The target, a HEAT repeat domain-containing protein from Pseudomonadota: MYNKFDTCISDFSHESEPGDYWYDCAILESTKILKQFDNNDWDLLLKQLNSKPVFWQKRLVECLDDLHNPYELEIILDLINTDDDDLFITCVDSLRFLNLSSLDNLKKDWLLSKIETLLGKASPPVKRILEGLIVKIN

The starting binder, a 116-residue nanobody: QVQLVESGGGLVRTGGSLRLSCAASGSTFGSYTFKWYRQAPGLQREWIATIFSTGNTVYASSVEGRFTGSRENEETVYLYLNNLEPEDTAVYYCEVWLFFEREYYWGQGTQVTVSS

Backbone model:
């Protein structure tokens, strides 16, 4: 299933804003493929993750939707320590809906510090996302 | 510097059991996700288990039901190998993802030998 997923989202990984077809249609098919992953598929995805382009990584994070497995948090934690602010905000958007009880204090402190550097220049929608995670971590 | 030390390997008869351990030490802090791999002579490395920072564990189908992973604490995990067979003979490695370093680290491995 991993190769099918990779092929599917690669078509939408050439730019930051992939357009309406991705958000209305293709993301649903891509998410359906993720829900069919077995543990070997997930391990392969994690092994390949850091070799993928930033736009591929964003498409993946946008597909993460209440999977009820430990891979969702693991993927986000693998990607969120990034210099790309757009990817960081995408990761925060997903992370604020997950159970963070296992997240250690060093990672929580790092997240809060990073968010603080972005709040002053964030647009109102982005600010709402960032503040949502602050409330959840505190 | 992170150091990973696997231990608990050894010689055991078919049907026997072993407990492997992996400990991360050094300048790192926080909870790790640990992965267990094994490599038999002449074969490629095989993923067998992941022990998440949450304590949740997932297994490859080849070992599910016989191997059990558990977390002792933020830096130490165990892998319980039960009902061992000669085909389980391999060097067993652990791997961690280091969040702040953005790197994977591997241990030196521990040998498990299952005699018939």
């Amino acid at each position: 299933m991993y190769n099918k997923f990779d092929t599917c989202i690669s078509d939408f990984s050439h730019e930051s804003e992939p357009g309406d077809y991705w958000y209305d249609c293709a993301i649903l098919e891509s998410t359906k493929i993720l829900k069919q992953f077995d543990n070997n598929d997930w391990d392969l995805l994690l092994k390949q993750l850091n070799s993928k382009p930033v736009f591929w990584q964003k498409r993946l994070v946008e597909c993460l939707d209440d999977l009820h497995n430990p891979y969702e948090l693991e993927i986000i934690l693998d990607l969120i320590n990034t210099d790309d602010d757009d990817l960081f905000i995408t990761c925060v958007d997903s992370l604020r809906f997950l159970n963070l009880s296992s997240l250690d204090n060093l990672k929580k402190d790092w997240l809060l510090s990073k968010i603080e550097t972005l709040l002053g220049k964030a647009s109102p929608p982005v600010k709402r996302i960032l503040e949502g995670l602050i409330v959840k971590i505190n | 510097q992170v150091q990973l030390v696997e231990s608990g390997g050894g010689l055991v008869r078919t049907g026997g059991s072993l407990r492997l351990s992996c400990a991360a030490s050094g300048s790192t802090f926080g909870s790790y996700t640990f992965k267990w791999y094994r490599q038999a002579p002449g074969l490629q490395r095989e993923w067998i288990a992941t022990i998440f920072s949450t304590g949740n564990t997932v297994y490859a189908s080849s070992v599910e039901g016989r191997f059990t992973g558990s977390r002792e604490n933020e830096e130490t995990v165990y892998l319980y190998l039960n009902n061992l067979e000669p085909e389980d003979t391999a060097v067993y490695y652990c791997e961690v993802w280091l969040f702040f370093e953005r790197e994977y680290y591997w241990g030196q491995g521990t040998q498990v030998t299952v005699s018939s």

The site is mostly helical. The binder's CDR2 sits on target Pro70, Tyr71 and Glu74, its CDR3 reaches target Asn81, Leu106, Lys107 and Trp110, and its framework meets target Asn39, Asp43 and Lys47. Numbering is sequential along each chain and follows no antibody scheme. All structures and outcomes here are computed, and none is confirmed by experiment. Each variant is built on the reference, the best design so far.

Relative to the starting design, S53F/R102K makes the predicted interaction much stronger. In CDR2, Ser53 only grazes target Ser102, whereas Phe53 rests against it and target Leu73 and Leu77. In CDR3, Lys102 stays against target Asn81 but lacks the arginine's hydrogen bonds there and its salt bridge to target Asp83. Covering the leucines with an aromatic ring plausibly outweighs those losses, though neither swap is tested alone. This variant becomes the reference.

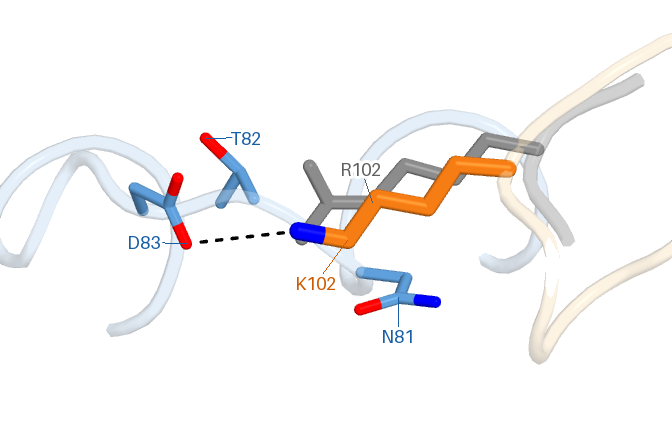
R102K beside target Asn81, Thr82 and Asp83, with the old side chain gray, the new one orange and target residues blue. The close-ups each come from a single predicted structure, whose polar contacts are dashed; the text goes by what most predictions agree on, which may be fewer bonds.

Introducing F53I/F100L is predicted to lower binding sharply. It removes the ring on target Leu73 and Leu77 along with the CDR3 ring on target Leu106, Lys107 and Trp110. Smaller aliphatic side chains may cover these patches less well, but the variant cannot be placed reliably, so its contacts are unknown.

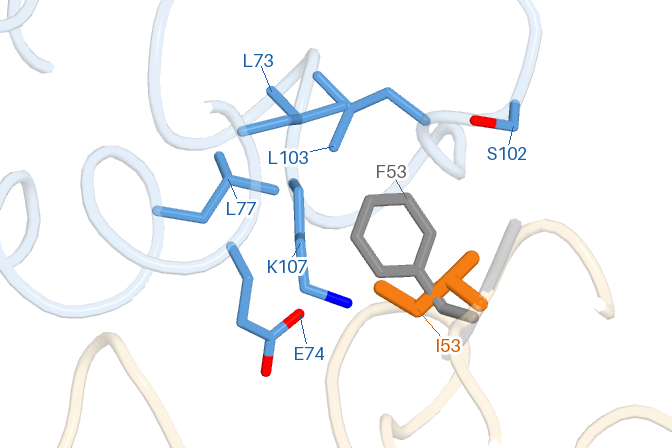
F53I laid onto the reference pose, near target Leu73, Leu77 and Ser102.

I'd call T33N/F52V a heavy loser for predicted binding. In the reference, CDR1 Thr33 hydrogen-bonds to target Glu74, and CDR2 Phe52 lies across target Pro70, Tyr71 and Glu74. No dependable pose emerges after the swaps. Both could disturb the fit around Glu74, and their effects cannot be separated.

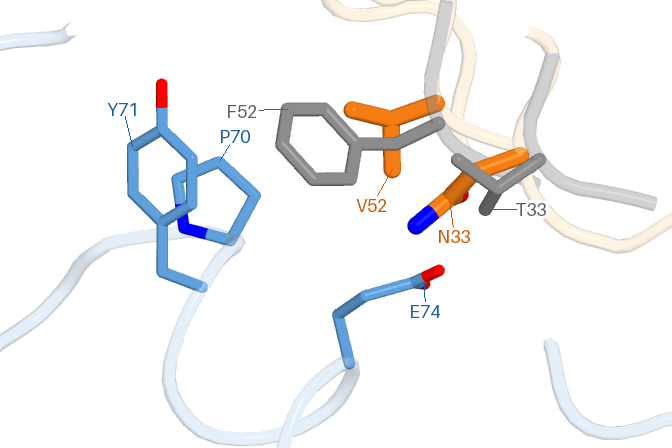
T33N/F52V laid onto the reference pose, near target Pro70, Tyr71 and Glu74.

With F100L alone, the modelled binder holds the target far less firmly. Phe100 lies against target Leu106, Lys107 and Trp110, while Leu100 only brushes target Asn81 and Trp110. In this background, leucine apparently fails to replace the ring's broad contact.

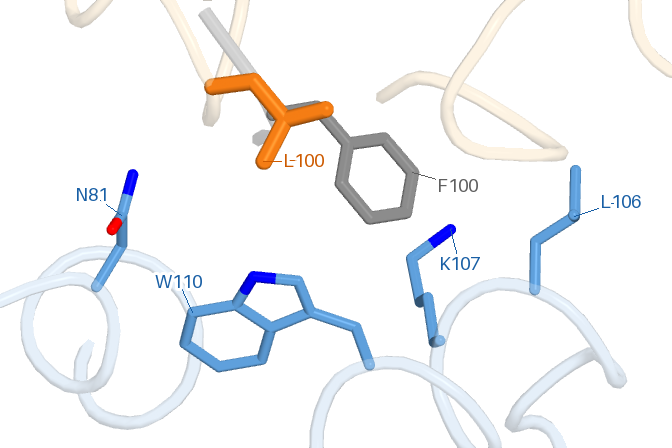
F100L with target Asn81, Leu106, Lys107 and Trp110.

Given K35Y, the variant is expected to surpass the reference in binding. This CDR1 position trades a salt bridge with target Asp43 for a hydrogen bond to target Glu74. Binder Trp47 gains a hydrogen bond to Asp43, while binder Tyr104 loses its bond to the backbone of target Leu46. Tyrosine may be easier to bury than a charged lysine while still satisfying an acidic partner. K35Y joins S53F/R102K in the reference.

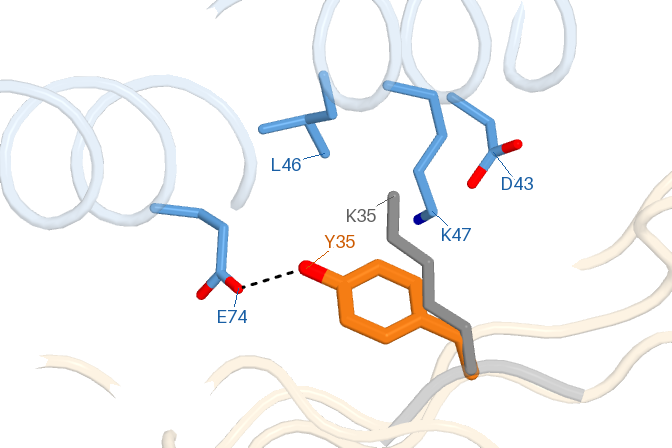
K35Y with target Asp43, Leu46, Lys47 and Glu74.

If K102N is applied, predicted binding goes down steeply. In the current reference, binder Lys102 lies along target Asn81 and hydrogen-bonds to its backbone. Asn102 keeps no consistent contact, and the binder shifts. Asparagine is probably too short to reach this target loop.

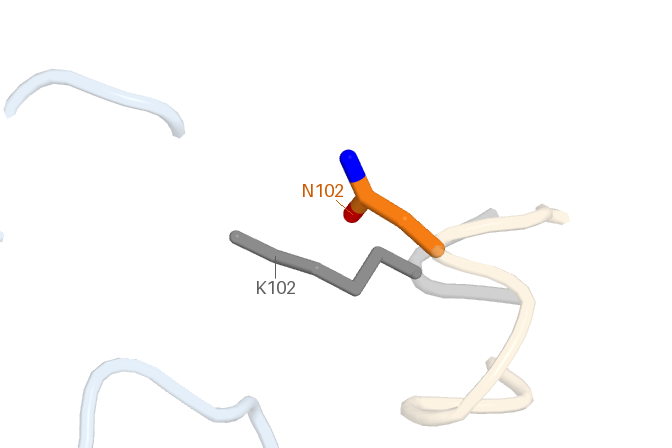
K102N with the old binder laid onto the new pose and no target residue close enough to draw.

Relative to the reference, T50Y/K102N makes the computed interaction much weaker, and the binder's placement becomes uncertain. CDR2 Thr50 only skims target Asp43, and a tyrosine there might crowd the interface. However, K102N is already damaging alone, so this says little about Tyr50.

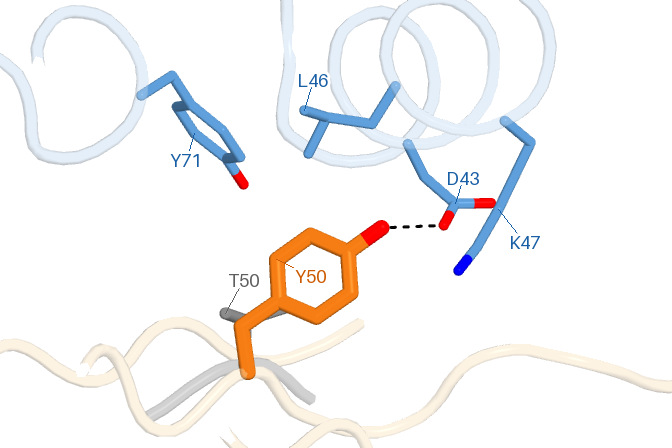
T50Y with target Asp43, Leu46, Lys47 and Tyr71.

Introducing F29W/F52N is expected to lower binding greatly. CDR1 Phe29 normally touches target Leu106, and binder Phe52 covers target Pro70, Tyr71 and Glu74. Tryptophan adds bulk at the first spot, while asparagine removes nonpolar surface at the second. Either could be responsible, and there is no trustworthy pose to inspect.

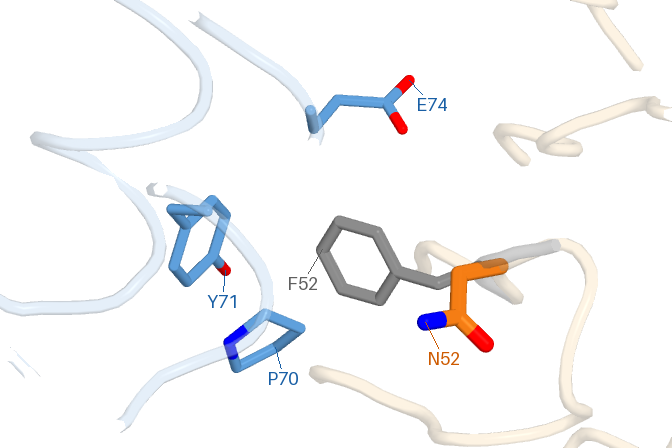
F52N laid onto the reference pose, near target Pro70, Tyr71 and Glu74.

I'd call F100L, now on the Tyr35 reference, a loser by a wide margin for predicted binding. The binder adopts a different pose, with Leu100 against target Asn39 and Tyr71 instead of the patch around target Trp110. This suggests that Phe100 helps hold this reference in its orientation.

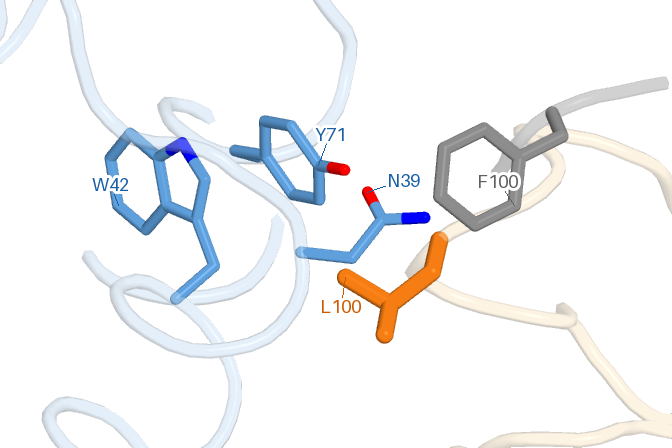
F100L with the old binder laid onto the new pose, near target Asn39, Trp42 and Tyr71.

With F53I/Y104R, the binder is predicted to hold the target much less firmly. Besides removing the ring on target Leu73 and Leu77, it replaces CDR3 Tyr104, which leans on target Lys47 and hydrogen-bonds to target Asp78. Arginine could be repelled by that lysine, but the modelled arrangement is too uncertain to tell, and neither swap is isolated.

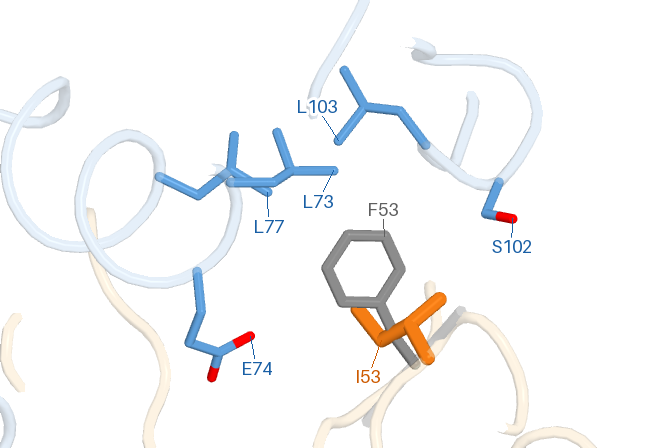
F53I laid onto the reference pose, near target Leu73, Glu74, Leu77 and Ser102.

Given T28N/Y35T, the variant is expected to fall far short of the reference. In CDR1, Thr28 hardly reaches target Leu106, whereas Tyr35 hydrogen-bonds to target Glu74 across a gap that threonine is unlikely to span. That makes Y35T the likelier cause, though the swaps come together and yield no reliable pose.

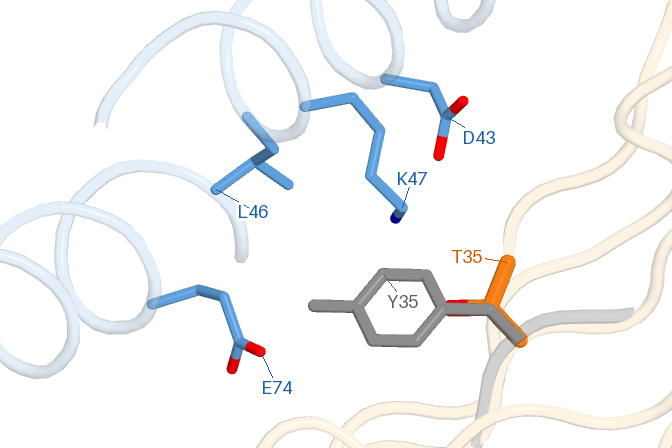
Y35T laid onto the reference pose, near target Asp43, Leu46, Lys47 and Glu74.

If F100V is applied, computed binding goes down. The binder docks differently, with Val100 on target Asn39 and away from target Leu106, Lys107 and Trp110. As with leucine alone, the smaller side chain seems unable to hold that patch in this reference.

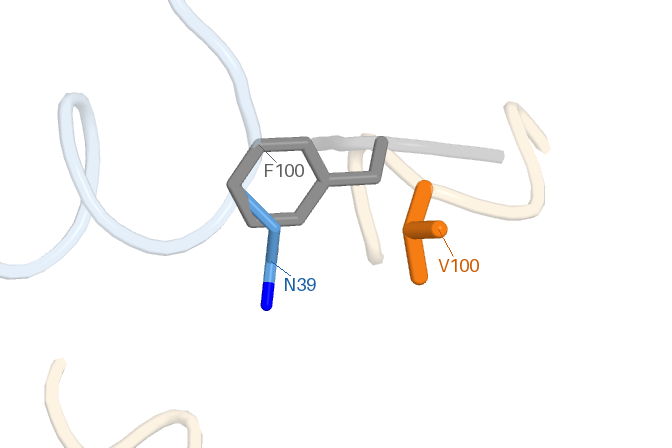
F100V with the old binder laid onto the new pose, near target Asn39.

Relative to the reference, T33Y/F52L makes the predicted interaction far weaker. A bulky ring replaces the compact threonine bonded to target Glu74, and leucine replaces the flat ring over target Pro70 and Tyr71. Crowding, lost packing or both may be involved, but no convincing pose is available to check.

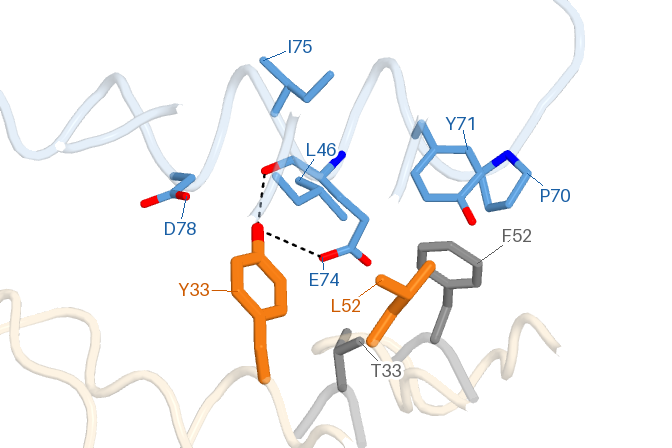
T33Y/F52L with target Leu46, Pro70, Tyr71, Glu74, Ile75 and Asp78.

Introducing N56E/F100L is predicted to raise binding. CDR2 Glu56 rests on target Pro70 as Asn56 does, and Leu100 now stays on target Leu106 and Trp110, giving up Lys107. Binder Tyr35 gains contact with target Leu46, binder Tyr104 regains its hydrogen bond to that residue's backbone, and binder Trp47 loses its bond to target Asp43. Because F100L alone fares badly on the same reference, Glu56 makes the difference here, although its own contact does not explain how. Both swaps are carried forward.

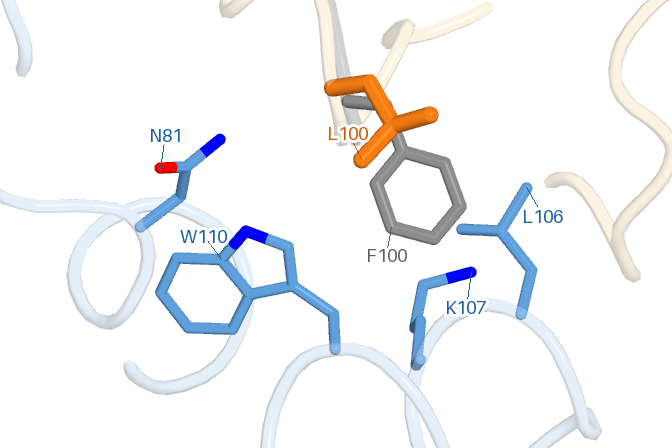
F100L with target Asn81, Leu106, Lys107 and Trp110.

I'd call Y35K a loser for predicted binding. Lys35 recovers the salt bridge to target Asp43 but gives up the contact with target Leu46 and the hydrogen bond to target Glu74. The backbone of binder Ser31 also loses its bond to target Asp104, and binder Tyr104 comes off target Lys47. Tyrosine is thus preferred over lysine in both backgrounds, and it stays.

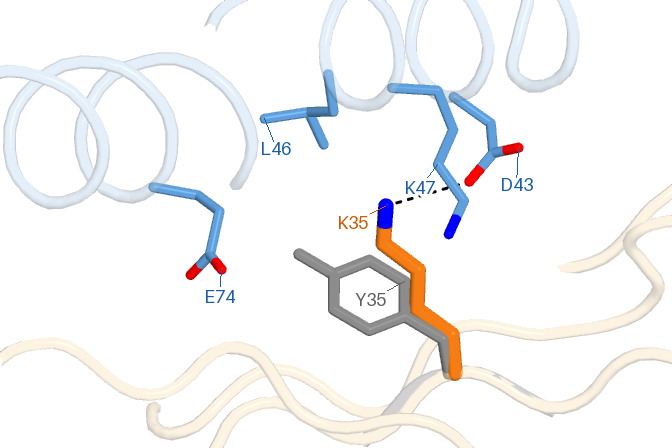
Y35K with target Asp43, Leu46, Lys47 and Glu74.

The best design carries K35Y/S53F/N56E/F100L/R102K, has a confidently modelled interface, and is predicted to bind far better than the start: QVQLVESGGGLVRTGGSLRLSCAASGSTFGSYTFYWYRQAPGLQREWIATIFFTGETVYASSVEGRFTGSRENEETVYLYLNNLEPEDTAVYYCEVWLFLEKEYYWGQGTQVTVSS

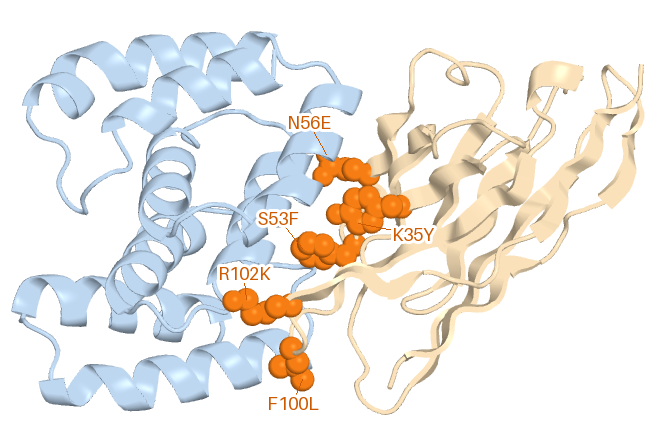
The final complex, with the target pale blue, the binder pale orange and side chains that differ from the start as orange spheres.

The predictions favor a binder that covers this target's nonpolar patches with large side chains. In CDR2, that means Phe52 on target Pro70 and Tyr71, and Phe53 on target Leu73 and Leu77. In CDR3, it means Phe99 and a hydrophobic residue at position 100 around target Trp110: phenylalanine, or leucine when accompanied by binder Glu56.

They also favor polar groups with suitable reach: compact Thr33 and longer Tyr35 bonding to target Glu74, Tyr104 bonding to target Asp78, and a long side chain such as Lys102 at target Asn81. The swaps to avoid are lysine at binder position 35, asparagine at 102, and leucine or valine at 100 on their own. Replacing binder Thr33, Phe52, Phe53 or Tyr104 also looks unfavorable, though that evidence comes only from paired swaps.